# Designing an antibody against a Chloroflexota BON domain-containing protein

The target, a BON domain-containing protein from Chloroflexota: MNHSDRFINYQIRIEGFVRPARFDGFTVTNLPEGETLIRGIMDQSALHGVLNRIRDLGLVLLSVQSLPNEKGNSHE

The starting antibody Fv, numbered sequentially along each chain: VH: EVKLVESGGGLVKPGGSLKLSCAASGFTISDSILSWIRQTPEKRLEWVATIRSFPSLKYYPDSVKGRFTISKDNARNTLYLQMSSLRSGDTALYYCTRMVTNDTDSGVWGQGTTVTVSS VL: DVLMTQTPLSLPVSLGDQASISCRSSQSLSYEGVDPELEWYLQKPGQSPKLLIYKASNRASGVPDRFSGSGSGTDFTLKISRVEAEDLGVYYCFQTFYLPFTFGSGTKLEIK

Here is the predicted structure of the unmutated complex.
């Protein structure tokens, strides 16, 4: 088994708004600027699956970015 | 309230087959990454399978790949594990779990269902 | 496969003691800009495992603040600042960073 495939938190930014149900299992946040963030834990297969749906829906991809955990840093 | 309840365990001979079920309540399984994890008689914990509804993906360790199939029924909110070509090394307590993610801080586990593979 | 090594295998304590449990991975679970996918669980006798810590250092909902997790790379630690009777049982670490996902062998926390 190849150990290069990691489960990583990604943030994907698209232009425009999308209904959250289009990306079940992910956190979908519509931004005031008219963009949408799609966030969740993904390996490469899941990431490309999400990107394929973005393409199939004709949505404009703006960026794909790996992130640290933004939730639950409550110890500070 | 989030809850997972496993069923379908039992005694089976080597080479046999068995299908486990996991009924979920308090959340929608299509929104979650779900797993089967087993605990051996020696109390070791072993990951067995994981499913993601979207994108539709399934993951297995080499030890069960080709013999076990994880699946789900969204309408019944139920996860399954189809096991075939069972071996004595598959004897364990099988737990259904929800994977911890950015938006959840719970690793919900059921109570488990026992599978015994014996001649 | 990523091997997860827990030490000690058994940890006898008196109530009120501080306890420290180590988990080491055979490969780094750190990637720049990404939290380690490392969890800690407690299994009490006759019960299923219960989540204590996720992403190495975050307490799960309802977990007392006497539990803390730390570490990065290959070295991870769970600390209990003052052990109570309800904390007794077997502690497991679990990594979900690389396939296959793997558990440590367990550390039994028990009364001296």
């Amino acid at each position: 088994m190849n150990h290069s495939d990691r489960f990583i938190n990604y943030q994907i930014r698209i232009e425009g708004f999308v209904r959250p149900a289009r990306f079940d299992g992910f956190t979908v946040t519509n931004l005031p600027e008219g963009e949408t963030l799609i966030r969740g834990i993904m390996d490469q297969s899941a990431l490309h699956g999400v990107l394929n749906r973005i393409r199939d829906l004709g949505l404009v991809l703006l960026s794909v970015q790996s992130l640290p955990n933004e939730k639950g840093n409550s110890h500070e | 309230e989030v809850k997972l309840v496993e069923s379908g365990g039992g005694l089976v001979k080597p080479g046999g087959s068995l299908k486990l079920s996991c009924a979920a309540s308090g959340f929608t399984i299509s929104d979650s990454i779900l797993s089967w994890i087993r605990q051996t008689p020696e109390k070791r914990l072993e990951w067995v399978a994981t499913i993601r509804s979207f994108p539709s993906l399934k993951y297995y360790p080499d030890s069960v790949k080709g013999r076990f199939t994880i699946s789900k029924d969204n309408a019944r909110n139920t996860l399954y594990l189809q096991m075939s070509s069972l071996r004595s090394g598959d004897t364990a307590l099988y737990y259904c779990t929800r994977m911890v993610t950015n938006d959840t801080d719970s690793g919900v586990w059921g109570q488990g269902t026992t599978v015994t593979v014996s001649s | 496969d990523v091997l997860m090594t827990q030490t000690p295998l058994s940890l006898p304590v008196s109530l009120g003691d501080q306890a420290s449990i180590s988990c080491r991975s055979s490969q780094s679970l750190s990637y720049e800009g990404v939290d380690p996918e490392l969890e800690w669980y407690l299994q009490k006798p006759g019960q299923s495992p219960k989540l204590l810590i996720y992403k190495a250092s975050n307490r799960a909902s309802g977990v007392p603040d006497r539990f803390s997790g730390s570490g990065s790379g290959t070295d991870f630690t769970l600390k209990i600042s003052r052990v109570e009777a309800e904390d007794l049982g077997v502690y497991y670490c679990f990594q979900t960073f690389y396939l296959p996902f793997t558990f440590g062998s367990g550390t039994k926390l028990e009364i001296k």

Every structure and outcome here is a computer prediction, and nothing has been measured in a lab.

1. The first variant pairs heavy-chain Phe54His with light-chain Lys55Asn. In the starting design, our first incumbent, Phe54 in CDR-H2 nestles among target Phe23, Phe26, Val50 and Arg53, while Lys55 grazes target Ile41. Predicted binding is far weaker, and no reliable pose emerges. Polar histidine may be a poor fit for this largely hydrophobic patch.

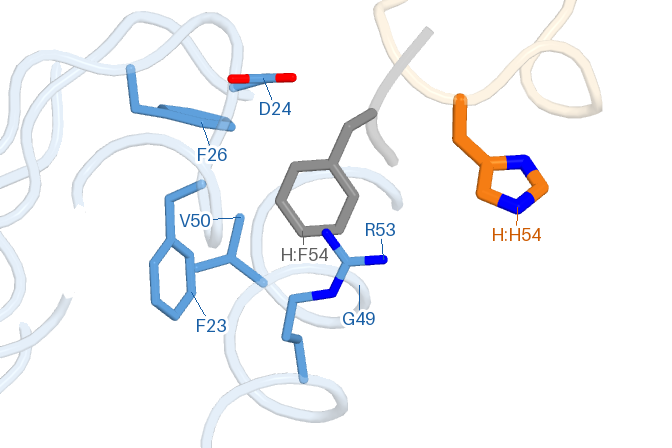
Heavy-chain Phe54His laid onto the incumbent's pose near target Phe23, Phe26, Val50 and Arg53, with the old side chain gray, the new one orange and target residues blue. Throughout, dashed lines are the polar contacts of just the one model drawn; the text counts only contacts that most of the models share.

2. Heavy-chain Asp31Tyr comes with light-chain Gln27Ser and Phe101Tyr. Asp31 sits near the like-charged target Asp24, Gln27 has no steady contact, and Phe101 rests on target Phe7. Predicted affinity decreases sharply, leaving no dependable pose. Any relief of repulsion may be outweighed by extra bulk, or by a hydroxyl beside Phe7.

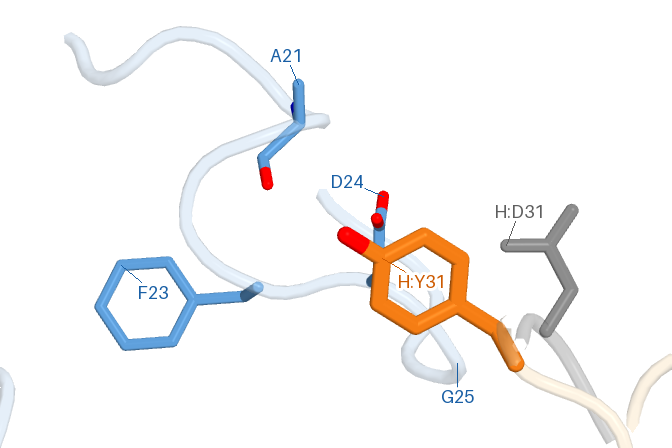
Heavy-chain Asp31Tyr overlaid on the incumbent's pose, near target Phe23 and Asp24.

3. Next are heavy-chain Phe54Val and light-chain Tyr31Ile and Lys55Arg. Phe54 occupies the hydrophobic patch, Tyr31 lies against target Arg6 and Ile8, and Lys55 brushes Ile41. The variant badly underperforms in silico and has no convincing pose. Two aromatic rings disappear at once, and smaller branched side chains probably cover less surface.

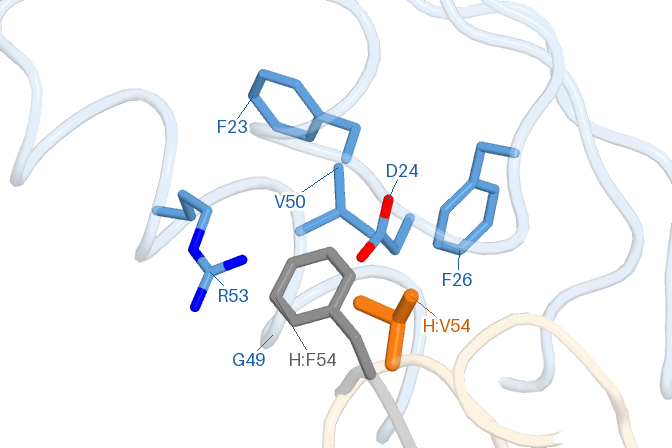
Heavy-chain Phe54Val overlaid on the incumbent's pose, near target Phe23, Phe26 and Val50.

4. Heavy-chain Pro55Arg joins light-chain Tyr98Asp. Pro55 fits against target Phe26 and the helix residues Ala46, Gly49 and Val50, while Tyr98 packs and hydrogen-bonds with target Arg6. The pair is expected to reduce affinity. The antibody shifts pose, with Arg55 hydrogen-bonding to target Ser45 and Asp98 only skimming Asn9 and Ile41. A long, charged arginine seems ill suited to proline's snug, nonpolar seat.

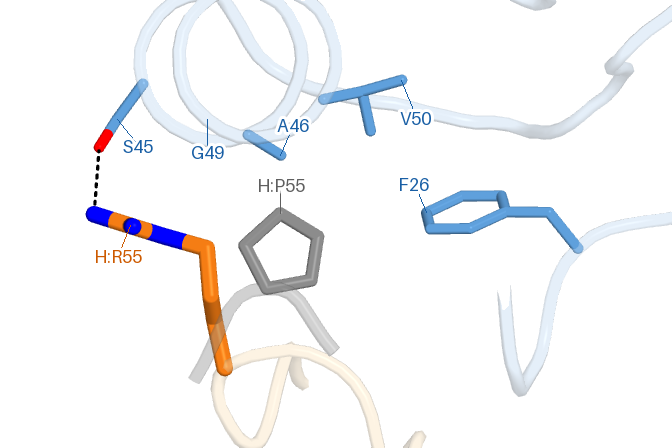
Heavy-chain Pro55Arg beside target Ser45, Ala46, Gly49 and Val50.

5. Two replacements land in heavy-chain CDR-H2, Arg52Ala and Phe54Trp. Arg52 hydrogen-bonds to the backbone of target Ile41 and leans on Ala46, and Phe54 meets Phe23 and its neighbors. Predicted binding is much weaker, with no trustworthy pose. Alanine cannot supply that hydrogen bond, and tryptophan may be too large for the patch.

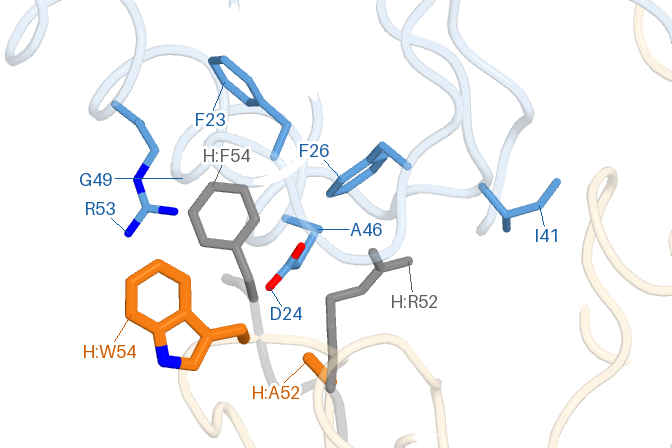
Heavy-chain Arg52Ala and Phe54Trp overlaid on the incumbent's pose, near target Phe23, Phe26, Ile41 and Ala46.

6. This variant combines heavy-chain Arg52Gln with light-chain Glu37Lys and Lys55Leu. Arg52 holds the target Ile41 backbone, both light-chain residues graze Ile41, and Glu37 also brushes Phe7. The set is predicted to diminish binding severely, and the pose is unresolved. Glutamine may lack arginine's reach, though the charge reversal at 37 could also hurt.

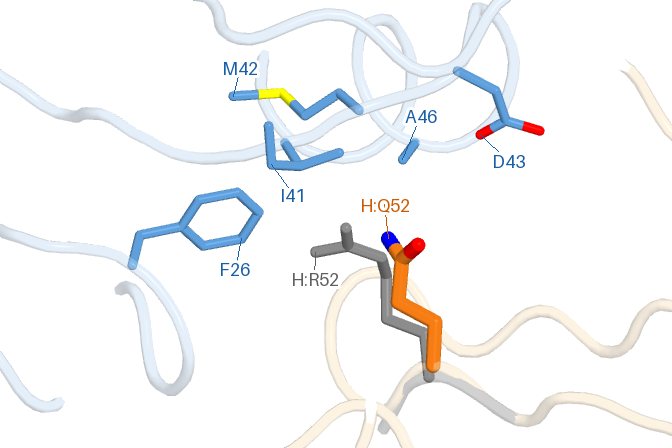
Heavy-chain Arg52Gln overlaid on the incumbent's pose, near target Ile41 and Ala46.

7. In heavy-chain CDR-H3, Asp103Gln accompanies Thr104Ser. Asp103 packs and hydrogen-bonds with target Thr27, whereas Thr104 has no regular partner. Predicted affinity is about unchanged, and the incumbent stays. Gln103 keeps a hydrogen bond to Thr27 and adds one to the target Arg39 backbone, while Ser104 remains unengaged. This spot appears to accept either polar side chain.

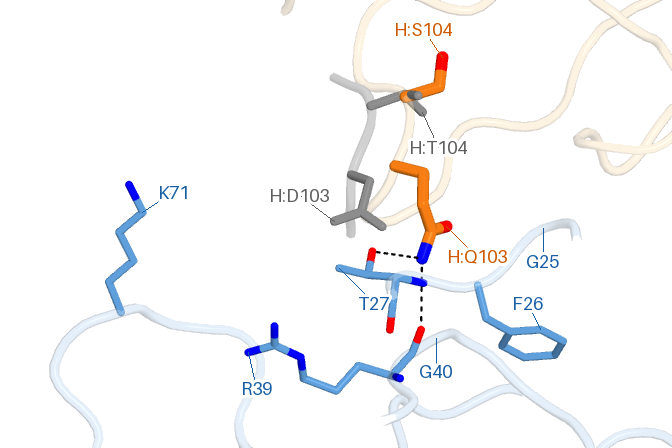
Heavy-chain Asp103Gln and Thr104Ser near target Thr27 and Arg39.

8. Heavy-chain Tyr59Glu arrives with light-chain Asp35Met and Asn58Thr. Tyr59 packs against target Phe7 and Asp43 and hydrogen-bonds to the latter, Asp35 touches target Asn69, and Asn58 makes no lasting contact. Predicted affinity falls steeply, and no credible pose remains. Glutamate would remove a ring and bring negative charge toward Asp43, a plausible cause.

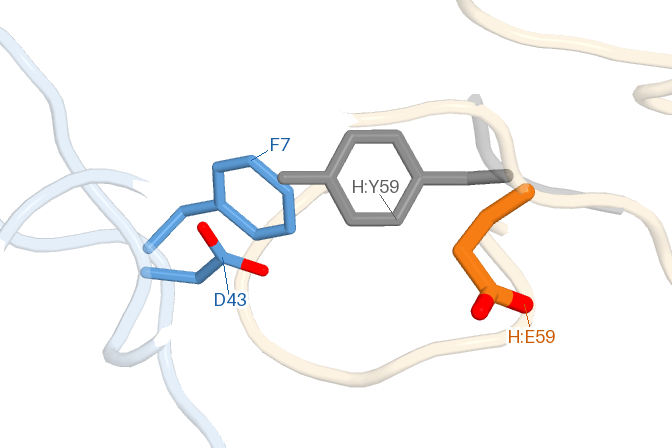
Heavy-chain Tyr59Glu overlaid on the incumbent's pose, with target Phe7 and Asp43.

9. The heavy chain takes Pro55Leu and Asn102Gly. Pro55 sits against the target helix, and Asn102 hydrogen-bonds to target Asn9. In silico, the variant underperforms by a wide margin, with an uncertain pose. Leucine is nonpolar but lacks proline's compact rigidity, and glycine gives up the side-chain hydrogen bond, so either could be responsible.

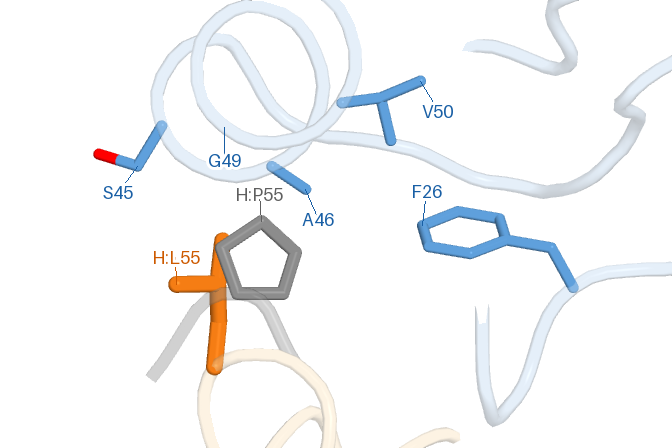
Heavy-chain Pro55Leu near target Phe26, Ala46, Gly49 and Val50.

10. Heavy-chain Pro55Gly is tested with light-chain Tyr98Leu. The original residues contact the target helix and Arg6, respectively. These replacements are expected to reduce affinity greatly, and the antibody finds no settled pose. Glycine may loosen CDR-H2 and leave a gap, while leucine offers Arg6 no aromatic face.

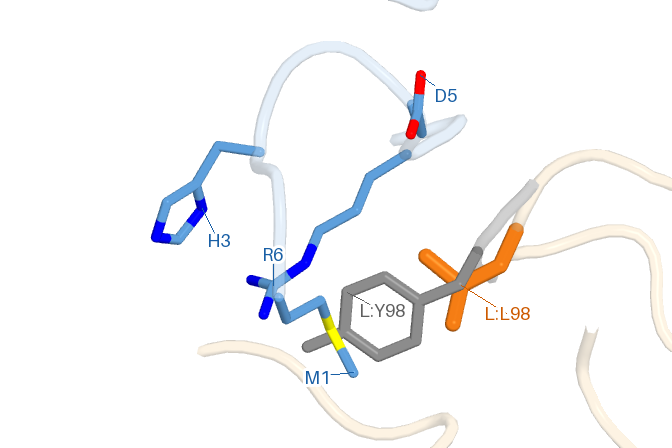
Light-chain Tyr98Leu near target Asp5 and Arg6.

11. Here heavy-chain Ser30Gly meets light-chain Pro100Ile. Ser30 only brushes target Asp24 and Gly25, and Pro100 has no steady target contact. Predicted binding is weaker. The new residues behave like the old ones at the interface, so contacts do not explain the loss. Altered loop shape is one possibility.

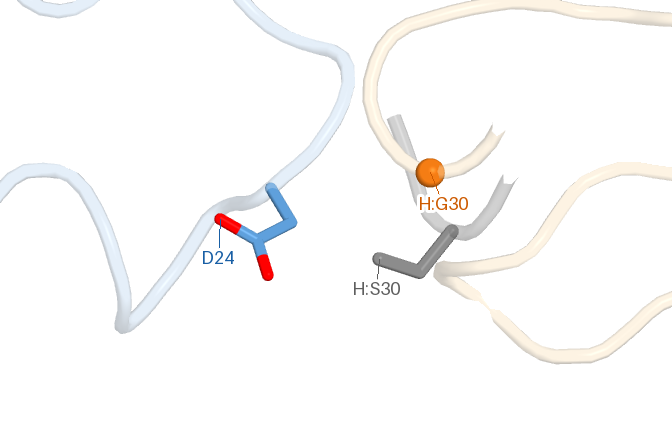
Heavy-chain Ser30Gly beside target Asp24.

12. The light chain receives Gly33Lys in CDR-L1 and Thr96Ile in CDR-L3. Gly33 skims target Leu67 and Pro68, and Thr96 skims Phe7. The variant outperforms in silico and becomes the incumbent, carrying both replacements forward. Both new residues still make only glancing contact, Lys33 now also with target Asn69. Light-chain Phe97 gains packing on Phe7, while light-chain Val34 loses Ile8. A better fit around Phe7 might explain the gain, but the evidence is thin.

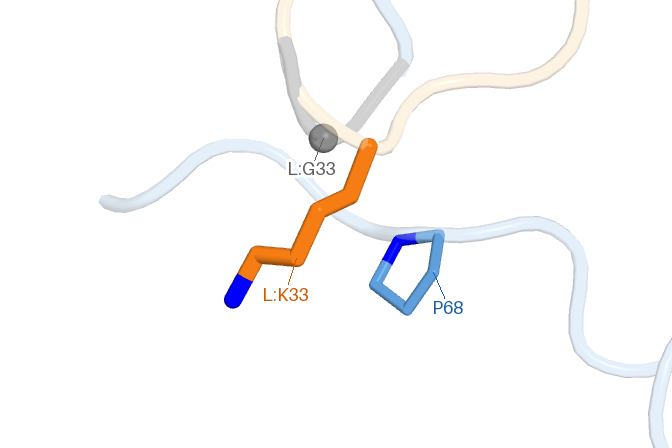
Light-chain Gly33Lys beside target Pro68.

13. Heavy-chain Ser30Arg and Phe54Tyr go in with light-chain Tyr31Ile. Ser30 grazes target Asp24, Phe54 fills its usual patch, and Tyr31 now contacts target Arg6, Ile8 and Ser66. Predicted affinity decreases drastically, without a reliable pose. After histidine, valine, tryptophan and tyrosine, position 54 looks particular about both size and polarity, although none was tested alone.

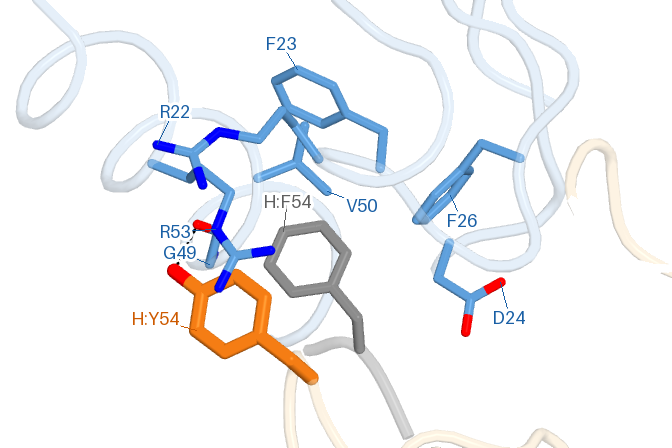
Heavy-chain Phe54Tyr near target Phe23, Phe26, Val50 and Arg53.

14. Heavy-chain Pro55Leu returns, alongside light-chain Tyr98His and the reversion Lys33Gly. Pro55 lies on the target helix and Phe26, Tyr98 on Arg6, and Lys33 just reaches Leu67, Pro68 and Asn69. The combination is predicted to diminish binding markedly. Leu55 retains only Gly49, His98 still meets Arg6, and Gly33 forms a backbone hydrogen bond with Asn69. New packing elsewhere, including heavy-chain Ile33 on target Ile41, apparently cannot make up for losing proline's close fit and the incumbent's lysine.

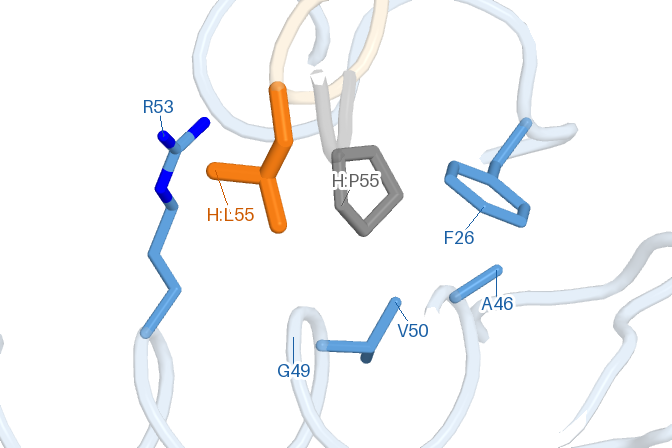
Heavy-chain Pro55Leu with target Phe26, Ala46, Gly49, Val50 and Arg53.

15. Three glutamines enter the heavy chain: Ser30Gln, Asn102Gln and Asp103Gln. In the incumbent, Ser30 and Asn102 lightly touch target Asp24 and Asn9, and Asp103 hydrogen-bonds to Thr27. The variant underperforms in silico. Yet the glutamines all form hydrogen bonds, to Asp24, Asn9 and the Phe26 backbone respectively. Light-chain Phe97 loses its packing on target Phe7, which may matter more, since exposed hydrogen bonds compete with water and often add little.

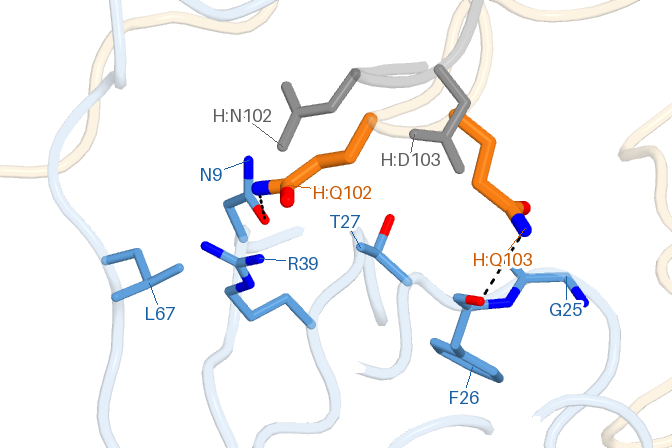
Heavy-chain Asn102Gln and Asp103Gln near target Asn9, Phe26 and Thr27.

16. The light chain takes Tyr31Glu, Ile96Trp and Tyr98Phe. Tyr31 rests on target Arg6, Ile8 and Ser66, Ile96 grazes Phe7, and Tyr98 lies against Arg6. Predicted affinity increases, and this variant becomes the incumbent. Glu31 forms a salt bridge with Arg6, Trp96 packs against Phe7 and Ile41, and Phe98 stays on Arg6. Light-chain Val34 regains Ile8, while heavy-chain Asp103 loses its bond to Thr27 and light-chain Glu37 its packing on Ile41. Charge pairing and broader hydrophobic contact probably help, though their shares cannot be separated.

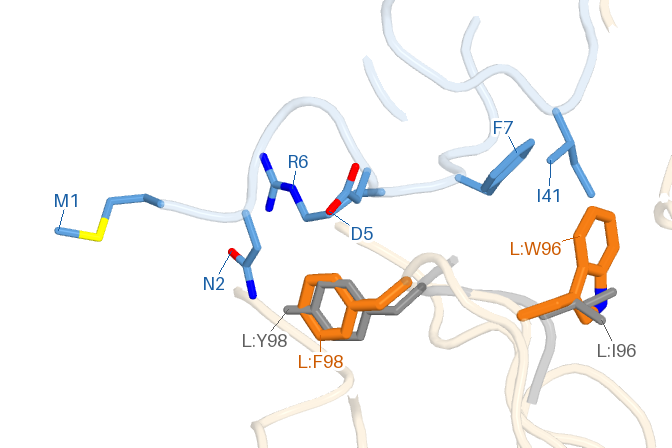
Light-chain Ile96Trp and Tyr98Phe near target Arg6, Phe7 and Ile41.

That last variant is the best overall, differing from the start by light-chain Tyr31Glu, Gly33Lys, Thr96Trp and Tyr98Phe. Its predicted binding is far stronger than the starting design's, although confidence in the modelled interface is only moderate.

Its sequence: VH: EVKLVESGGGLVKPGGSLKLSCAASGFTISDSILSWIRQTPEKRLEWVATIRSFPSLKYYPDSVKGRFTISKDNARNTLYLQMSSLRSGDTALYYCTRMVTNDTDSGVWGQGTTVTVSS VL: DVLMTQTPLSLPVSLGDQASISCRSSQSLSEEKVDPELEWYLQKPGQSPKLLIYKASNRASGVPDRFSGSGSGTDFTLKISRVEAEDLGVYYCFQWFFLPFTFGSGTKLEIK

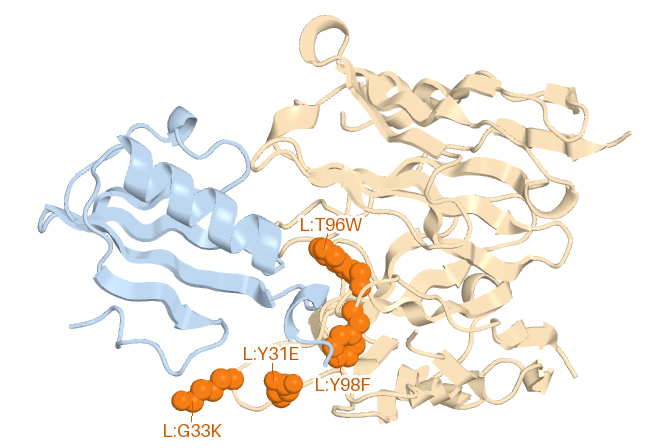
The final complex, with the target pale blue, the antibody pale orange and side chains that differ from the start as orange spheres.

What does this target want? The predictions favor an intact heavy-chain CDR-H2: Phe54 on the patch around target Phe23, Phe26 and Val50, compact Pro55 and nonpolar Leu57 on the helix, long Arg52 reaching the Ile41 backbone, and Tyr59 offering a ring to Phe7 and a hydroxyl to Asp43. On the light chain, they favor surrounding target Phe7 with hydrophobic Trp96, Phe97, Leu99 and Phe101, and meeting Arg6 with acidic Glu31 and aromatic residues at 97 and 98.

Because replacements always came in groups, these preferences are inferences. The predictions argue against replacing heavy-chain 52, 54 or 55, placing an acid near target Asp43, and trading packing on Phe7 for peripheral hydrogen bonds.